# Fitting an antibody to ribosomal protein bS16

How can an antibody grip a surface where aromatic and aliphatic side chains lie among charged ones? It has to cover the greasy parts without leaving charges or backbone groups stranded. That is the problem at this site on small ribosomal subunit protein bS16 from Ruthia magnifica subsp. Calyptogena magnifica. All structures and binding outcomes here come from computation, and none has been measured.

Target sequence: MVKIRLARGGAKKKPFYLIVATDSRKRRDSGYYIERLGYFNPVAHGQEVRLTIEKDRFAYWTSKGAQISDRVKQLVKEFKDPSIYEKRVAT

Starting antibody Fv: VH: EVQLVQSGAEVKKPGSSVKVSCKASGGSISYAVINWVRQAPGQGLEWMGGIRPSYDLLNYAQKFQGRVTITADESTSTAYMELSSLRSEDTAVYFCARTLKSPTDSEDIWGQGTMVTVSS VL: QSVLTQPPSASGTPGLRVTISCSGSSSNIGGSLINWYQHLPGTAPKLLIHSFWLRASGVPDRFSGSKSGTSASLAISGLQSEDEADYYCAADLASMNSLVFGGGTKLTVL

The prefixes H: and L: mark the antibody's heavy and light chains, and unprefixed residues belong to the target. Numbering is sequential along each chain. Each variant is built on the running best and compared with it.

## 1. H:E107R and L:M96Y

H:Glu107 in CDR-H3 hydrogen-bonds to Tyr32, and L:Met96 in CDR-L3 packs against Glu35. What happens when they become arginine and tyrosine?

The variant comes out ahead in the prediction and becomes the running best. H:Arg107 only grazes Tyr32 and L:Tyr96 finds no lasting partner, while H:Tyr55 gains contact with Trp61. The new side chains' own contacts do not explain the gain.

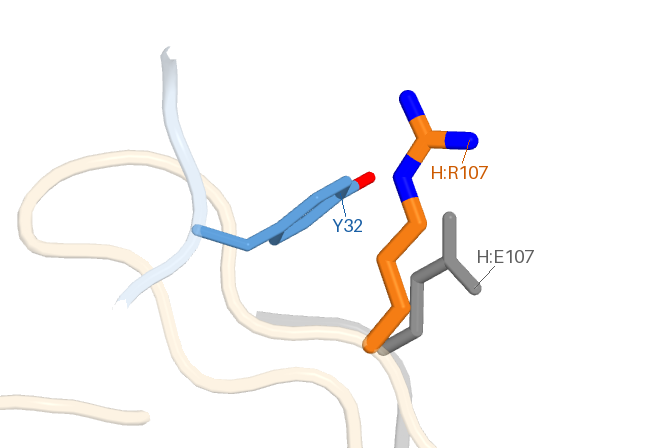
H:E107R beside Tyr32, with the old side chain gray, the new one orange and the target blue. In every panel, a dashed line is a polar contact in that particular model; the description keeps to bonds found in a majority of the models.

## 2. H:L57N and L:S32I

H:Leu57 in CDR-H2 rests on Tyr60 and Trp61, and L:Ser32 in CDR-L1 brushes Arg36. How do asparagine and isoleucine fare in their places?

The predicted loss is large, with no reliable pose. Polar asparagine may cover the aromatic pair poorly, though the bulkier isoleucine could also be responsible.

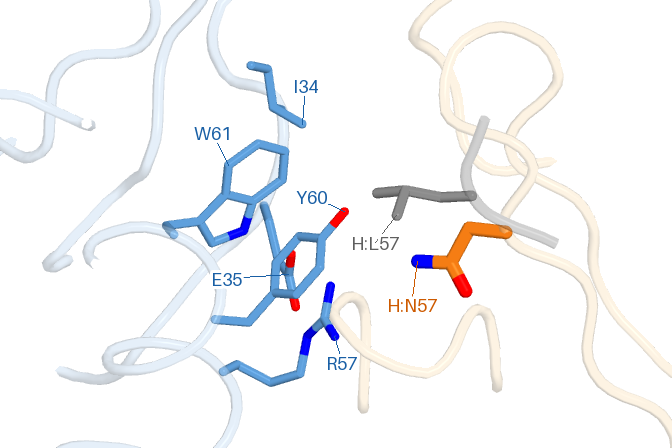
H:L57N with Ile34, Glu35, Arg57, Tyr60 and Trp61.

## 3. H:P103L and L:G30L

H:Pro103 in CDR-H3 sits against Ala7, Arg8, Leu18 and Tyr33, while L:Gly30 in CDR-L1 has no steady partner. What does leucine at both positions do?

It is computed to be unfavorable. H:Leu103 keeps all but Arg8 and adds a backbone hydrogen bond to Gly31, and its neighbors bond to the Ser30 backbone. L:Leu30 skims Tyr39 and Val49. Proline's rigidity may matter more than the extra bonds.

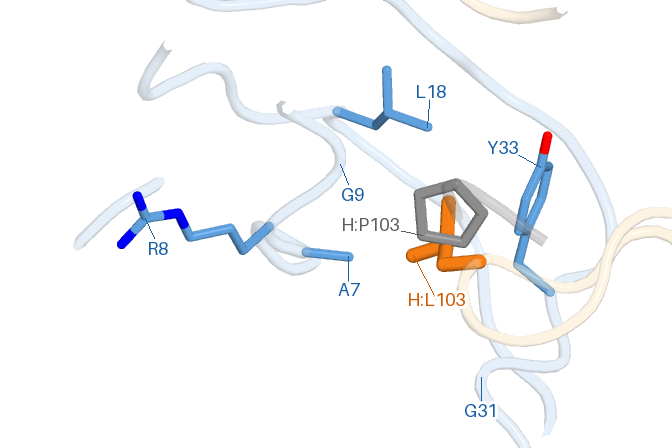
H:P103L with Ala7, Arg8, Gly9, Leu18, Gly31 and Tyr33.

## 4. H:P103Q and L:N97F

Here H:Pro103, on the same largely nonpolar patch, becomes glutamine, and L:Asn97 in CDR-L3, lightly touching Ile34, becomes phenylalanine. Which way does the prediction move?

The variant comes out behind. H:Gln103 makes only glancing contacts and L:Phe97 none that last. New hydrogen bonds to Tyr32 and Arg36 appear elsewhere, but H:Tyr31 leaves Lys26, H:Leu100 leaves Tyr32 and H:Lys101 loses its backbone bond to Tyr33. CDR-H3 seems to have slipped.

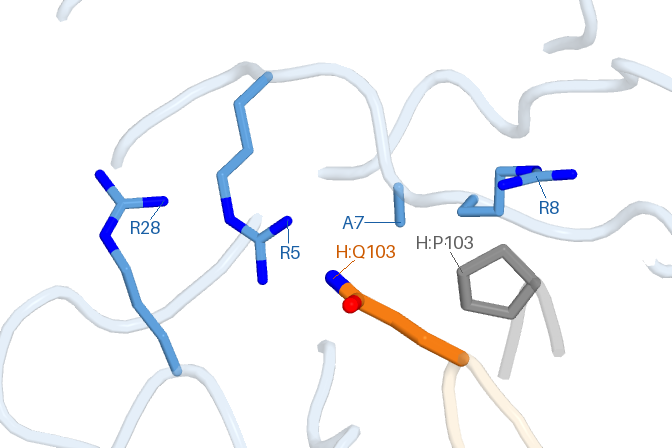
H:P103Q with Arg5, Ala7, Arg8 and Arg28, the old binder laid onto the new pose.

## 5. H:K101R and H:R107E

H:Lys101 in CDR-H3 packs on Tyr33 and pairs with it backbone to backbone, and H:Arg107 grazes Tyr32. What follows from arginine at the first and a return to glutamate at the second?

The pair is predicted to destabilize the complex. H:Arg101 only brushes the two tyrosines, and H:Glu107 does not recover its hydrogen bond. Losing the backbone pairing is a plausible cause, so preserving charge may not be enough.

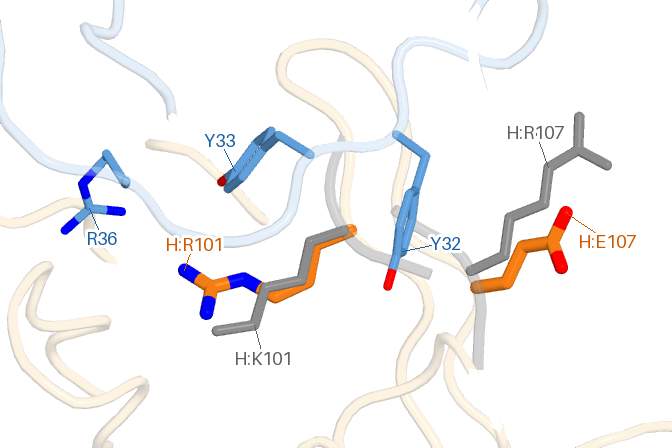
H:K101R and H:R107E with Tyr32, Tyr33 and Arg36.

## 6. H:L100D and H:K101Y

In CDR-H3, H:Leu100 lies against Tyr32, and H:Lys101 holds Tyr33. How does an aspartate–tyrosine pair compare?

It falls far behind in the prediction, and no trustworthy pose emerges. A carboxylate is a poor substitute for leucine against an aromatic ring, and the changes together may disrupt the hold on both tyrosines.

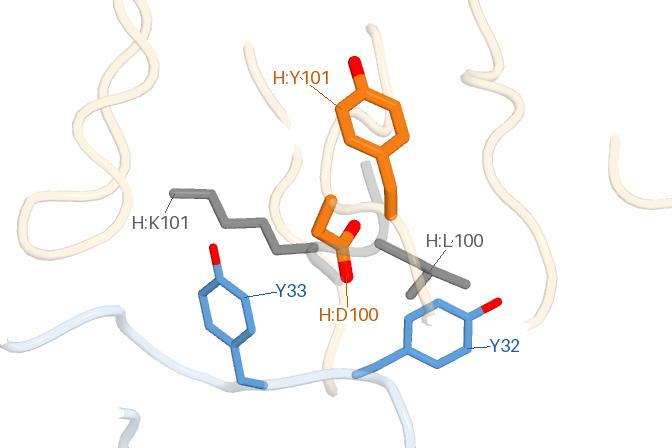
H:L100D and H:K101Y with Tyr32 and Tyr33, the variant laid onto the earlier pose.

## 7. H:L57Y and H:T104R

H:Leu57 covers Tyr60 and Trp61, while H:Thr104 in CDR-H3 skims Arg8, Gly9 and Gly10. What do the larger tyrosine and arginine bring?

They bring a predicted loss. H:Tyr57 hydrogen-bonds to Glu35 and Arg57 instead of covering the rings, and H:Arg104 just reaches Arg8, a like charge. The bonds from H:Tyr55 to Asp23 and H:Lys101 to Tyr33 disappear, which probably outweighs the new ones.

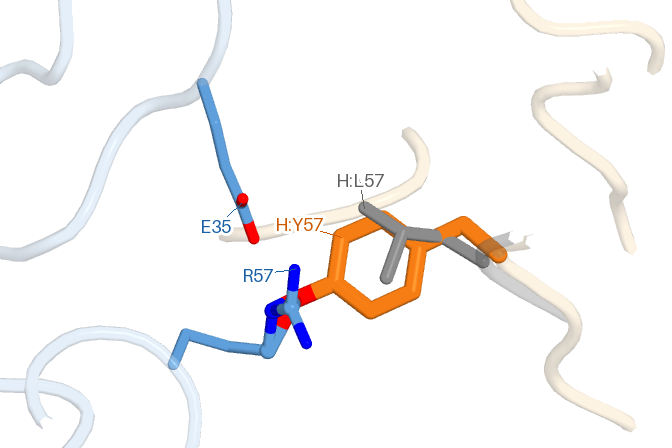
H:L57Y with Glu35 and Arg57, the old binder laid onto the new pose.

## 8. H:Y55R and L:S95Y

H:Tyr55 in CDR-H2 hydrogen-bonds to Asp23 and packs against Ile34 and Trp61. L:Ser95 in CDR-L3 bonds to Glu54. What if they become arginine and tyrosine, respectively?

The change is computed to be strongly unfavorable, and the binder's placement is uncertain. Arginine could in principle pair with Asp23, but it may not replace the ring's packing. The extra bulk at L:95 could also interfere.

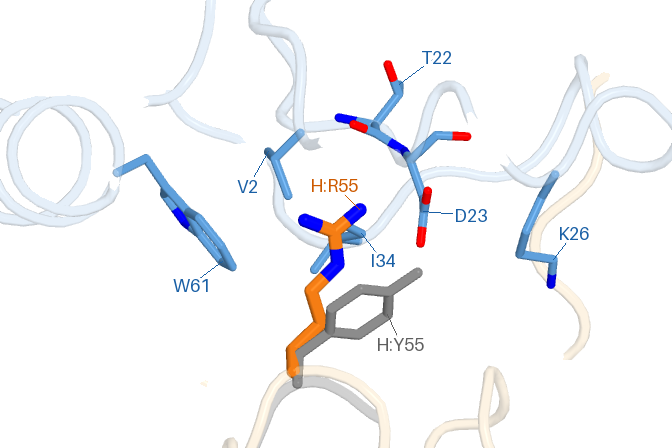
H:Y55R with Val2, Thr22, Asp23, Lys26, Ile34 and Trp61, the variant laid onto the earlier pose.

## 9. H:K101V and L:A94Y

H:Lys101 lies along Tyr33, and L:Ala94 in CDR-L3 nestles against Arg36 and Glu54. What is the effect of valine and tyrosine here?

A large predicted loss follows, with no dependable pose. Valine is too short to mimic lysine's packing, and tyrosine may not fit where a methyl group sat. Either could account for it.

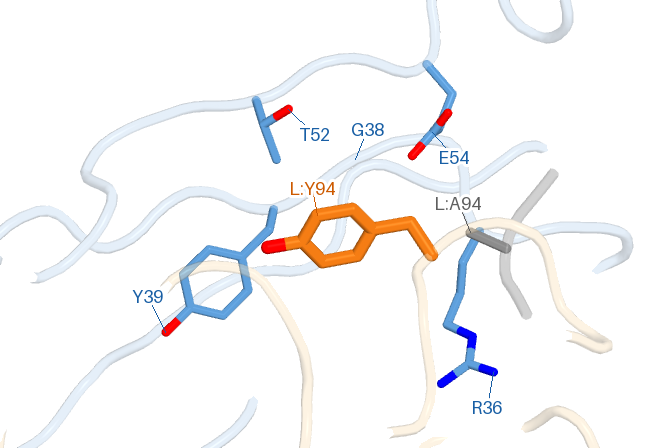
L:A94Y with Arg36, Gly38, Tyr39, Thr52 and Glu54.

## 10. H:Y55V and H:S102G

H:Tyr55 spans Asp23, Ile34 and Trp61, and H:Ser102 in CDR-H3 touches Tyr32. How does trimming them to valine and glycine turn out?

It is predicted to destabilize the complex severely, leaving the pose unresolved. Valine lacks both the ring and the hydroxyl that could reach Asp23, while glycine may loosen CDR-H3.

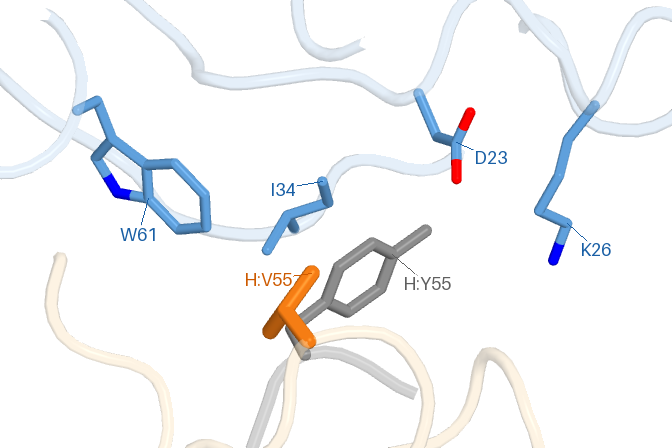
H:Y55V with Asp23, Lys26, Ile34 and Trp61, the variant laid onto the earlier pose.

## 11. L:G30R and L:L93W

L:Gly30 has no steady contact, and L:Leu93 in CDR-L3 only brushes Arg36. What comes of enlarging them to arginine and tryptophan?

The variant ends up behind in the prediction. L:Arg30 grazes Tyr39, Val49 and Thr52, and L:Trp93 still only brushes Arg36. The bulk adds little packing, and H:Lys101 now sits near Arg36, where repulsion may contribute.

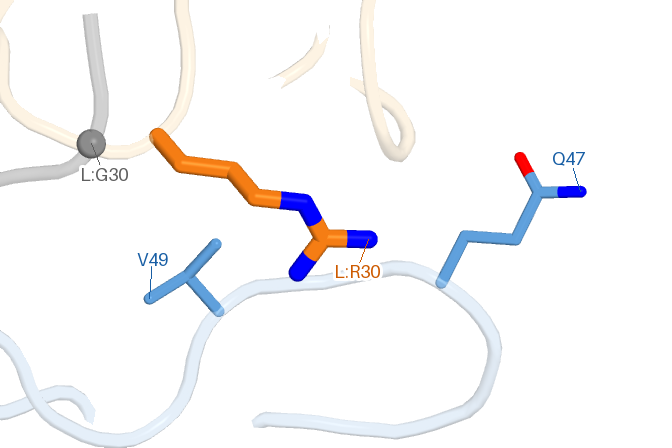
L:G30R with Gln47 and Val49, the old binder laid onto the new pose.

## 12. H:Y31T and H:P103D

H:Tyr31 in CDR-H1 leans on Lys26, and H:Pro103 covers the patch around Leu18. How do threonine and aspartate perform?

They are computed to be unfavorable. H:Thr31 barely reaches Lys26 and Tyr32. H:Asp103 forms a salt bridge with Arg5 and a backbone bond to Gly31, but gives up proline's packing. These polar contacts apparently fail to repay the packing lost at both positions.

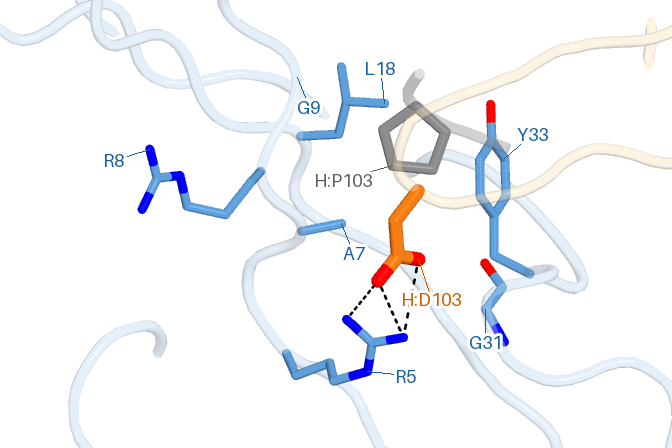
H:P103D with Arg5, Ala7, Arg8, Gly9, Leu18, Gly31 and Tyr33.

## 13. H:L100I and H:T104P

H:Leu100 packs against Tyr32, and H:Thr104 skims Arg8, Gly9 and Gly10. What happens with isoleucine and proline in their places?

The variant comes out far behind in the prediction, without a credible pose. Both mutations restrict the backbone, isoleucine by branching close to it and proline through its ring, so they may distort CDR-H3.

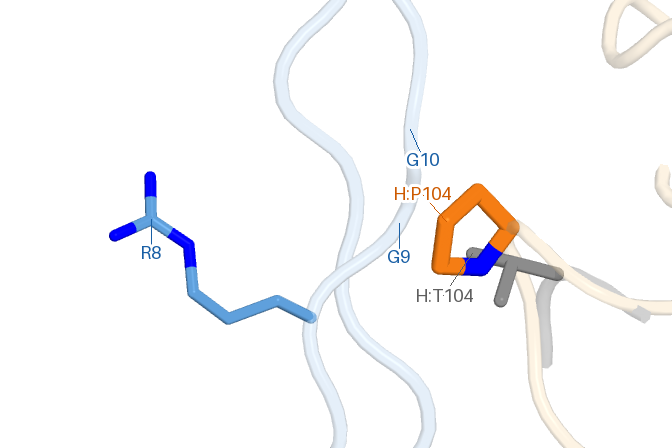
H:T104P with Arg8, Gly9 and Gly10.

## 14. H:R52L and L:G30S

H:Arg52 in CDR-H2 hydrogen-bonds to the backbone of Tyr33 and Ile34 and packs on Ile34, while L:Gly30 lacks a steady partner. How do leucine and serine compare?

They give a predicted gain, and this variant becomes the running best. H:Leu52 keeps the Ile34 packing without the hydrogen bonds, and L:Ser30 lightly touches Val49. Leucine may avoid the cost of burying a charge, though serine's share cannot be separated.

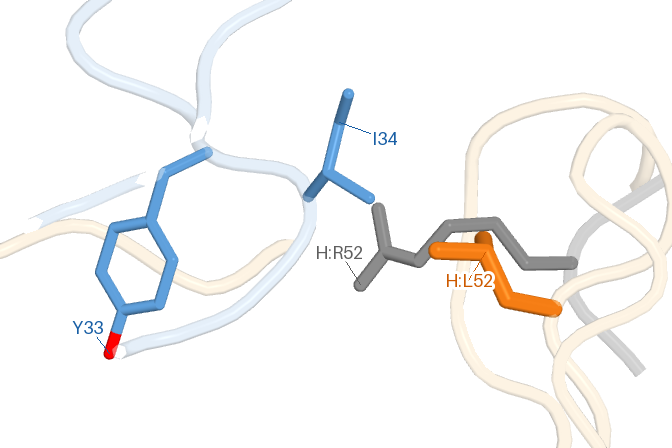
H:R52L with Tyr33 and Ile34.

## 15. L:G31P and L:L54N

L:Gly31 in CDR-L1 makes a backbone hydrogen bond to Arg36, and L:Leu54 in CDR-L2 grazes Gly10. What do proline and asparagine do here?

They are predicted to stabilize the complex and are carried forward. L:Pro31 loses the bond and only brushes Arg36, Tyr39 and Thr52, while L:Asn54 still grazes Gly10. However, L:Ser30 gains a backbone bond to Tyr39, L:Phe52 packs on Phe16 and H:Arg107 settles on Tyr32. Proline may hold CDR-L1 in a useful shape.

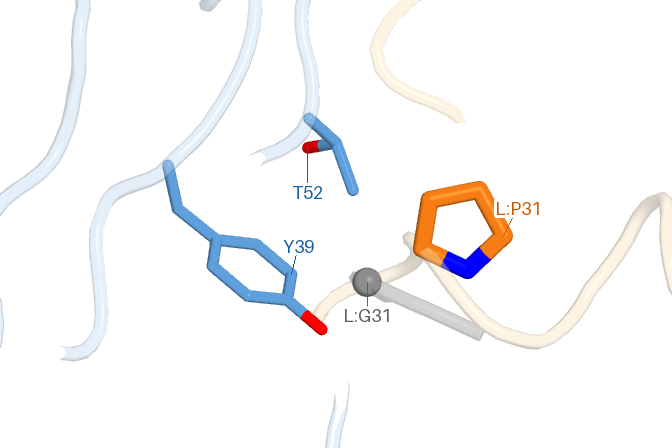
L:G31P with Tyr39 and Thr52.

## What this target wants from a binder

The best design carries H:R52L, H:E107R, L:G30S, L:G31P, L:L54N and L:M96Y. It comes out far ahead of the start in the prediction, with a confidently modelled interface.

Final sequence: VH: EVQLVQSGAEVKKPGSSVKVSCKASGGSISYAVINWVRQAPGQGLEWMGGILPSYDLLNYAQKFQGRVTITADESTSTAYMELSSLRSEDTAVYFCARTLKSPTDSRDIWGQGTMVTVSS VL: QSVLTQPPSASGTPGLRVTISCSGSSSNISPSLINWYQHLPGTAPKLLIHSFWNRASGVPDRFSGSKSGTSASLAISGLQSEDEADYYCAADLASYNSLVFGGGTKLTVL

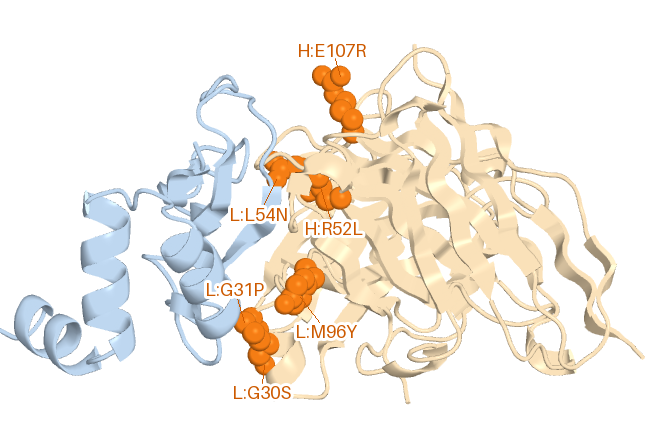
The final complex, with the target pale blue, the binder pale orange and side chains that differ from the start as orange spheres.

Because mutations came in pairs, each position's role remains an inference. The predictions favor keeping the center of CDR-H3 intact: H:Leu100 and H:Ser102 on Tyr32, H:Lys101 paired with the Tyr33 backbone, and compact H:Pro103 on Ala7, Leu18 and Tyr33. In CDR-H2 they favor H:Tyr55, whose ring meets Ile34 and Trp61 while it bonds to Asp23, flanked by leucines at H:52 and H:57.

In the final model, the light chain covers Phe16 with nonpolar L:Leu33, L:Phe52 and L:Trp53, none of which was varied. L:Tyr96 now bonds to Glu35 and Arg57, and framework L:Lys67 pairs with Glu48. The predictions favor small residues at L:30 and L:94, and proline at L:31 alongside asparagine at L:54.

They disfavor added bulk at L:30, replacing H:Tyr55, and reshaping the center of CDR-H3, even when doing so offers a new hydrogen bond or salt bridge.